Researcher: The target is the tRNA-binding protein YgjH: METVAYADFARLEMRVGKIVEVKRHENADKLYIVQVDVGQKTLQTVTSLVPYYSEEELMGKTVVVLCNLQKAKMRGETSECMLLCAETDDGSESVLLTPERMMPAGVRVV

The starting binder is a nanobody, numbered sequentially rather than by an antibody scheme: DVQLQESGGGLVQAGGSLRLSCAASGSVSDLLSMGWWRQAPGKEREFVARIFITGSIYLADSVKGRFTISIDSAENTLALQMNRLKPEDTAVYYCFAKDIIYYWGQGTQVTVSS

Co-folded model of the target and the binder:
């Protein structure tokens, strides 16, 4: 098992976020474009959750966000962050992580 | 961004074999896994096989012993060898690749006649 130094983990900025907008990706039928409030700002992410969640289920959901990813284009749309999921090895289930108790958007995840 | 190009689908008689290929191009250095899902008409998509960059392989129970997944990492080409095909294997087969998100190919039709 390959190990990671704590200093490497500490470079990750993870926060509680709240989904405030969900749209289907215009050019990819299995992607959503999601706006996530992470406290002091809103970040856009492109995420492959269409097979697992409806837009209705996602709206307003509290999630765990990795905020400081390098920006990437995914099928032509900018993705600035990622939403953390627990996913089975066969990909049949992918479930968003959320705090066990109520936490406001912007709280740091450690 | 990752682009996927599938090939090798077609019509085959039950008991026959077929080999699907999927070439990955673009930003492929960060891929964690590649694999195949399939979808029969009117049914939900079904996992078939996945291979991780670590070499770990996962196969659906319905295809174990009949299907083999492999990857040529030098060419970023995924293969699915399908043996002893059954009519219930009839579906559109989608190649996928995963980094932060899933990327999907257009699909290739596999039809198994009885």
């Amino acid at each position: 098992m390959e190990t990671v130094a704590y200093a490497d983990f500490a470079r990750l900025e993870m926060r509680v976020g709240k989904i405030v907008e969900v749209k289907r990706h215009e050019n990819a039928d299995k992607l959503y474009i999601v706006q996530v409030d992470v406290g002091q700002k809103t970040l856009q992410t492109v995420t492959s959750l269409v097979p697992y969640y409806s837009e209705e289920e996602l709206m307003g959901k509290t999630v765990v966000v990795l905020c400081n990813l390098q920006k990437a284009k995914m099928r032509g749309e900018t993705s600035e962050c990622m939403l953390l999921c627990a996913e089975t090895d066969d990909g049949s289930e992918s479930v968003l992580l959320t705090p066990e108790r109520m936490m406001p958007a912007g709280v740091r995840v450690v | 961004d990752v682009q996927l190009q599938e090939s090798g689908g077609g019509l085959v008689q039950a008991g026959g074999s077929l080999r699907l290929s999927c070439a990955a191009s673009g930003s492929v250095s960060d891929l964690l896994s590649m694999g195949w899902w399939r979808q029969a008409p009117g049914k939900e998509r079904e996992f078939v096989a996945r291979i991780f960059i670590t070499g770990s392989i996962y196969l659906a129970d319905s295809v174990k012993g009949r299907f083999t997944i492999s990857i040529d990492s030098a060419e970023n080409t995924l293969a699915l060898q399908m043996n002893r095909l059954k009519p219930e294997d009839t579906a559109v087969y989608y190649c996928f690749a995963k980094d932060i998100i899933y990327y999907w190919g257009q699909g290739t039709q596999v039809t198994v006649s009885s």

Where does it sit?

Modeller: On a patch of strands and loops. The target offers nonpolar side chains at Leu31 and Met74, a positive charge at Arg75, and an acidic stretch with Glu87, Asp89 and Asp90. The nanobody's CDR3 lies against Leu31, Thr47, Ser48, Met74, Arg75 and Glu87, its CDR2 faces the acidic stretch, and framework residues add contacts, including a salt bridge from Asp1 to Arg75. All structures and binding effects here are computed, not measured.

Researcher: What does the first step, Y103E in the binder's CDR3, do?

Modeller: It underperforms the starting design in silico. Tyr103 packs against the target's Arg75. Glutamate could in principle pair with that charge, but the variant has no reliable placement on the target, suggesting that the ring's broad surface is more useful here.

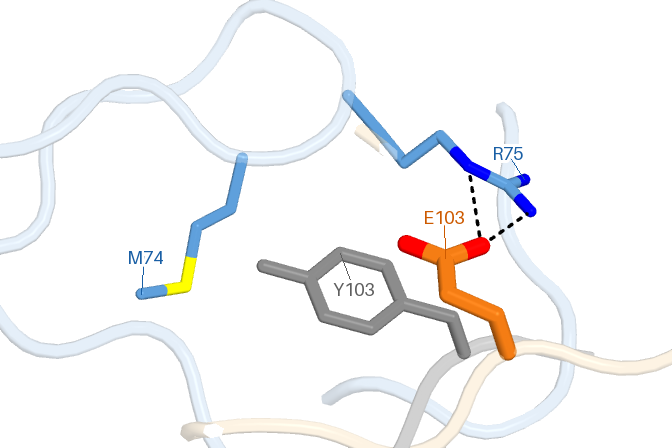
Y103E beside the target's Met74 and Arg75, with the old side chain in gray, the new one in orange and target residues in blue. In every panel, a dashed line is a polar contact in that particular model; only those that persist from model to model count as bonds in the text.

Researcher: And R50K, in CDR2?

Modeller: Predicted affinity falls. Arg50 makes a salt bridge with the target's Glu87 and a hydrogen bond to the backbone of Asp89. Lysine keeps the charge, yet the complex becomes uncertain. Arginine's longer, forked side chain is probably needed to reach both partners.

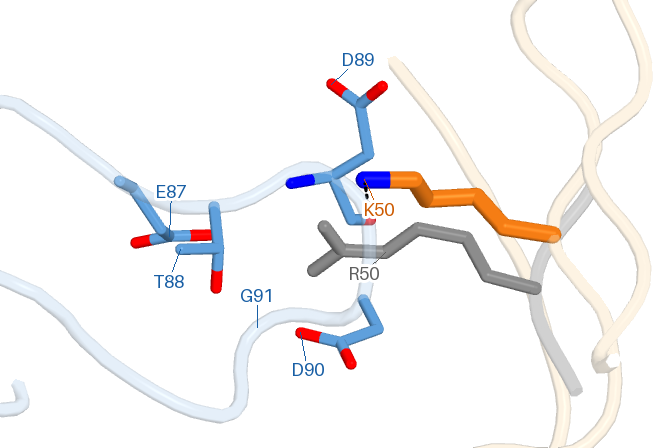
R50K with the target stretch from Glu87 to Gly91.

Researcher: What about I101P, in CDR3?

Modeller: The calculation disfavors it. Ile101 nestles against the target's Leu31, Thr47 and Met74, whereas the proline variant cannot be positioned with confidence. Proline has less reach and constrains the backbone, and either could spoil the fit.

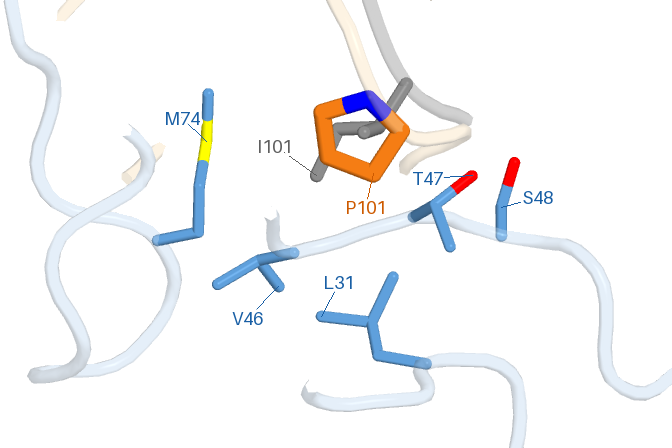
I101P among the target's Leu31, Val46, Thr47, Ser48 and Met74.

Researcher: How does Y58F, in CDR2, compare?

Modeller: It is about level by the score, so the starting design remains the current lead. Tyr58 both packs against the target's Asp89 and hydrogen-bonds to it. Phenylalanine keeps only the packing, which implies that this hydroxyl adds little.

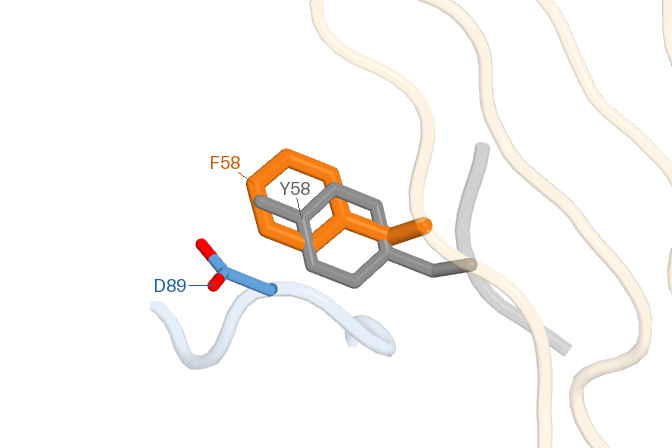
Y58F next to the target's Asp89.

Researcher: And F52Y, in the same loop?

Modeller: It is predicted to boost binding greatly, and becomes the current lead. Phe52 only grazes the target's Asp89, while tyrosine rests against it and forms a hydrogen bond. A hydroxyl is a good donor for a carboxylate, which likely explains the gain. The binder's Ile101 also picks up contact with the target's Val46.

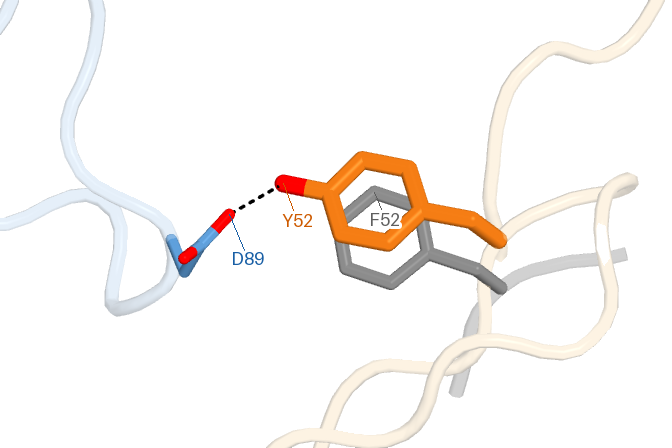
F52Y next to the target's Asp89.

Researcher: What happens with I101V on that design?

Modeller: Predicted affinity falls sharply. Valine, one carbon smaller, still touches the target's Leu31, Val46 and Thr47 but no longer reaches Met74. It seems to leave this largely nonpolar site underfilled.

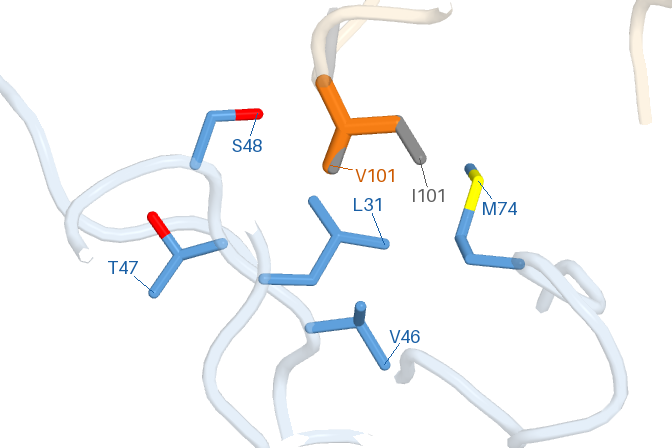
I101V among the target's Leu31, Val46, Thr47, Ser48 and Met74.

Researcher: The next step combines I53G in CDR2 with I100V in CDR3. How does it fare?

Modeller: The pair outperforms the current lead in silico, and both mutations carry forward. Position 53 has no lasting contact with the target before or after, and Val100 packs against the target's Met74 just as Ile100 does. The contacts don't explain the gain, and neither mutation can be credited alone.

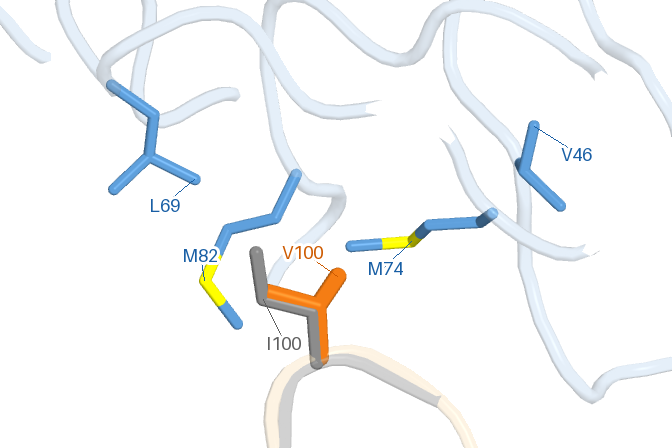
I100V with the target's Val46, Leu69, Met74 and Met82.

Researcher: What does Y58F do in this background?

Modeller: Predicted affinity is essentially unchanged, and the mutation is not kept. Here Tyr58 simply lies against the target's Asp89 without a hydrogen bond, and phenylalanine provides the same contact.

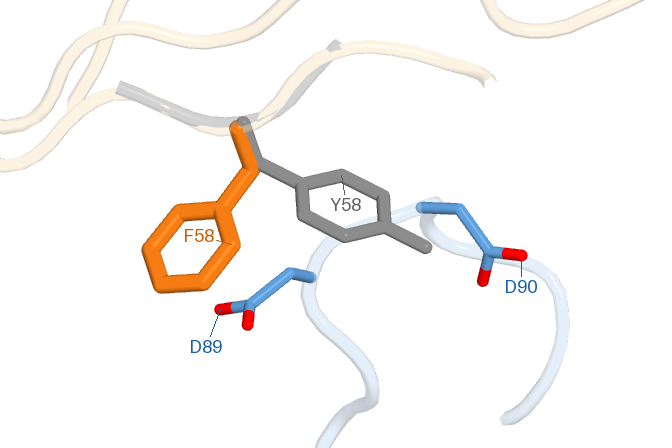
Y58F beside the target's Asp89 and Asp90.

Researcher: And Y52F together with Y102R, in CDR3?

Modeller: That combination is far inferior by the score. Phe52 gives up the hydrogen bond and most of the contact with the target's Asp89. The binder's Tyr102 has a backbone hydrogen bond to Ser48, and both packs against Glu87 and hydrogen-bonds to it. Arginine keeps the backbone bond, forms a salt bridge with Glu87, touches Ser48, and packs and hydrogen-bonds with the target's own Tyr52. Meanwhile, the binder's Ile101 loses Thr47. Undoing F52Y plausibly accounts for much of the drop, so arginine's own effect stays unknown.

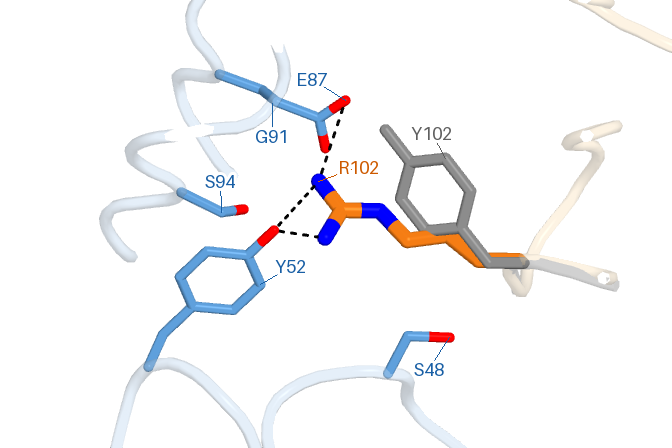
Y102R with the target's Ser48, Tyr52, Glu87, Gly91 and Ser94.

Researcher: What comes of I101A?

Modeller: It is strongly disfavored by the calculation, and no dependable pose emerges. A lone methyl group presumably cannot replace isoleucine's packing against the target's Leu31, Val46, Thr47 and Met74.

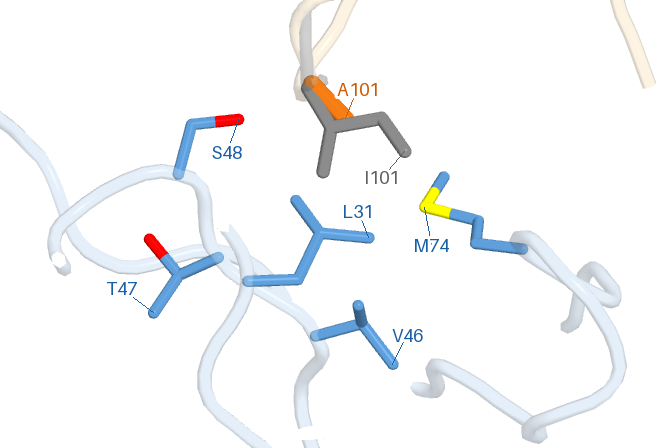
I101A, with the variant laid onto the earlier design's pose, among the target's Leu31, Val46, Thr47, Ser48 and Met74.

Researcher: How about Y52W?

Modeller: It is predicted to diminish binding substantially. Tyrosine's hydrogen bond to the target's Asp89 disappears, and tryptophan scarcely brushes that residue. Its ring has an NH donor, but apparently not where the carboxylate can use it.

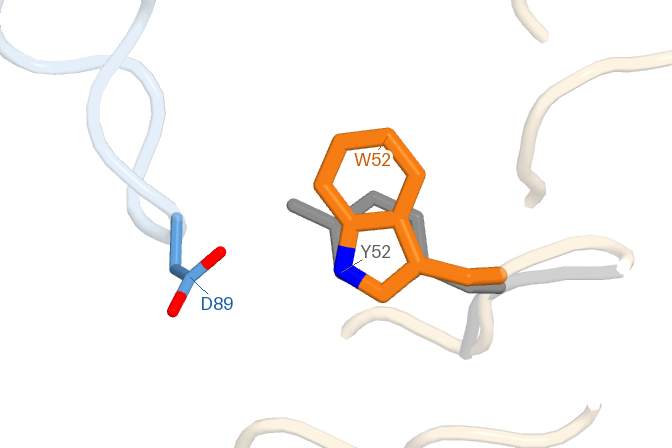
Y52W next to the target's Asp89.

Researcher: What does S29L, in CDR1, do?

Modeller: It is superior by the score and becomes the current lead. Neither serine nor leucine holds a consistent contact with the target, and the binder's Val2 even loses a backbone hydrogen bond to the target's Arg75. An effect on loop shape is conceivable, but the contacts leave this result unexplained.

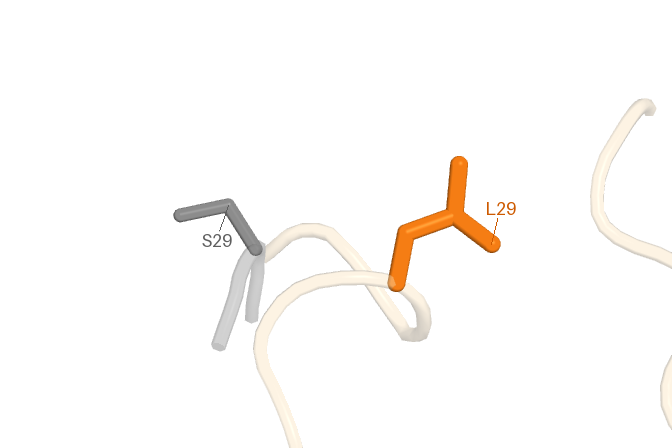
S29L, with the old binder laid onto the new pose and no target residue near enough to draw.

Researcher: And Y58N?

Modeller: This one underperforms in silico. In the current lead, Tyr58 spans the target's Asp89 and Asp90. Asparagine touches Asp89 and adds a hydrogen bond to it, but misses Asp90. Since phenylalanine is tolerated here, the ring's surface appears to be worth more than a hydrogen bond.

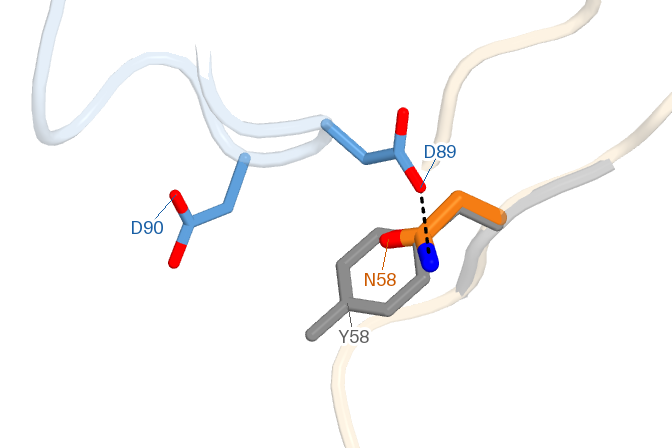
Y58N beside the target's Asp89 and Asp90.

Researcher: What is the effect of I101L?

Modeller: Predicted affinity falls steeply. Leucine meets the same target residues as isoleucine, Leu31, Val46, Thr47 and Met74, although the binder's Asp1 loses its packing on Met74. Those contacts hardly account for so large a drop. The two side chains are isomers, so the site may depend on isoleucine's branching close to the backbone as well as its size.

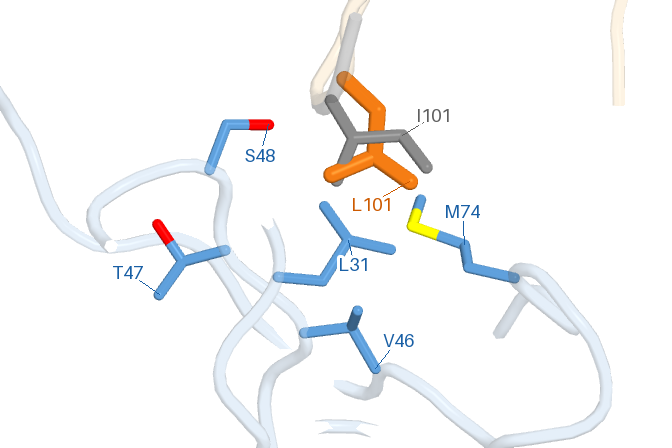
I101L among the target's Leu31, Val46, Thr47, Ser48 and Met74.

Researcher: And Y102P?

Modeller: The calculation heavily disfavors it. Proline touches the target's Ser48, but the backbone hydrogen bond to that residue goes, along with tyrosine's contacts to Glu87. This fits proline's lack of both a backbone NH and a hydroxyl. Elsewhere, the binder's Asp1 loses its packing on Met74, and Ile101 loses Thr47. Its Trp37 gains contact with Asp90 and its Lys98 a salt bridge with Glu87, evidently without making up the loss.

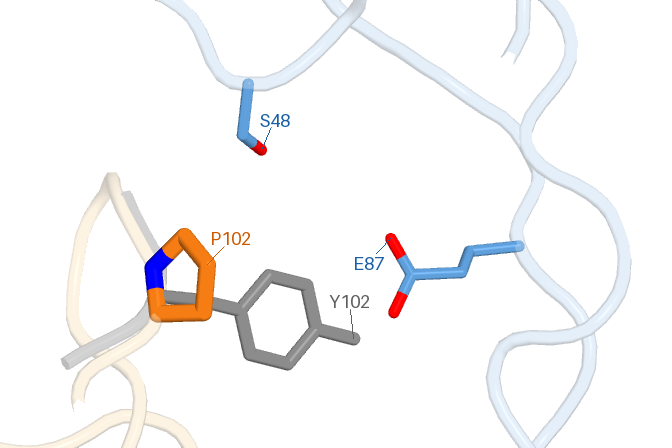
Y102P with the target's Ser48 and Glu87.

Researcher: What about D99L, in CDR3?

Modeller: The calculation is roughly indifferent, and the current lead stays. Asp99 only skims the target's Met74, and leucine makes no persistent contact. This side chain seems too peripheral for the switch from charged to nonpolar to matter.

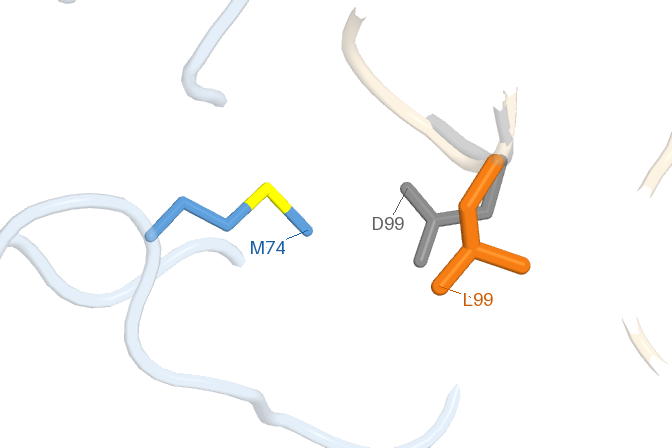
D99L near the target's Met74.

Researcher: And Y52N?

Modeller: It underperforms badly in silico, with no trustworthy model of the complex. Asparagine can donate a hydrogen bond, but it is probably too short to reproduce tyrosine's bond to the target's Asp89, and it has no ring to pack there.

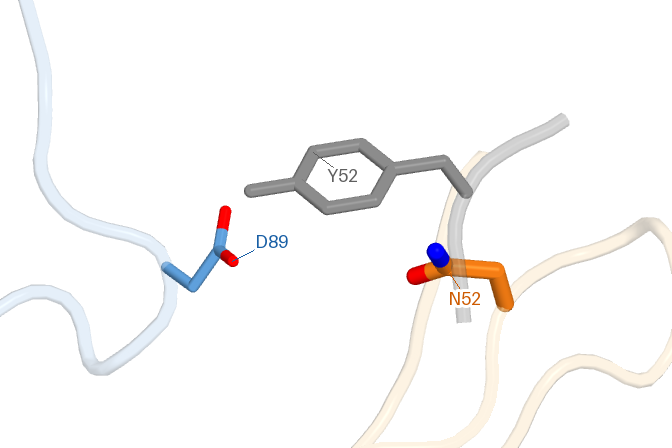
Y52N next to the target's Asp89.

Researcher: Which design comes out best overall?

Modeller: The one carrying S29L, F52Y, I53G and I100V. It far outperforms the start in silico, and its interface is predicted with confidence. Its sequence is: DVQLQESGGGLVQAGGSLRLSCAASGSVLDLLSMGWWRQAPGKEREFVARIYGTGSIYLADSVKGRFTISIDSAENTLALQMNRLKPEDTAVYYCFAKDVIYYWGQGTQVTVSS

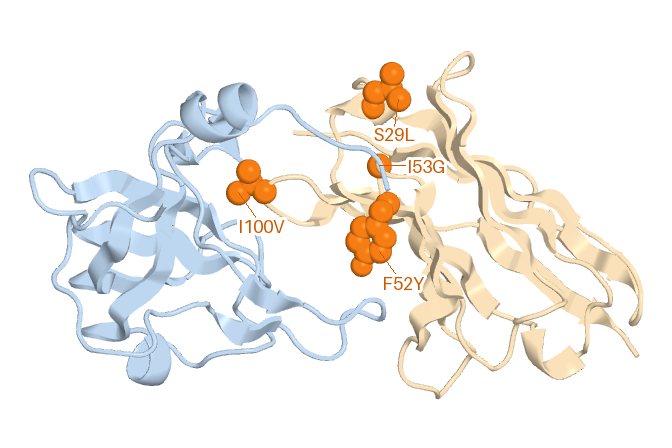
The whole final complex, with the target in pale blue, the binder in pale orange and the side chains that differ from the start as orange spheres.

Researcher: So what does this target want from a binder?

Modeller: At the acidic stretch, the predictions favor well-placed hydrogen-bond donors and aromatic rings. Binder position 50 does better with arginine than lysine, reaching both Glu87 and the Asp89 backbone. Position 52 needs tyrosine for Asp89, as phenylalanine, tryptophan and asparagine all fall far short. Position 58 wants a ring, with the hydroxyl optional.

At the target's Leu31, Val46, Thr47 and Met74, they favor isoleucine at binder position 101 over every alternative tried. Tyr102 links to Ser48 through its backbone and to Glu87 through its side chain, and position 103 prefers tyrosine to glutamate. Asp1 and Val100 also contact Met74, with Asp1 pairing with Arg75, though their individual worth is untested. Leu29, and Gly53 together with Val100, are favored for reasons the contacts don't reveal.

The predictions argue against proline at 101 or 102, shrinking or reshaping Ile101, and trading the ring at 58 for a small polar group. At this site, keeping a side chain's charge or size does not ensure that its fit is kept.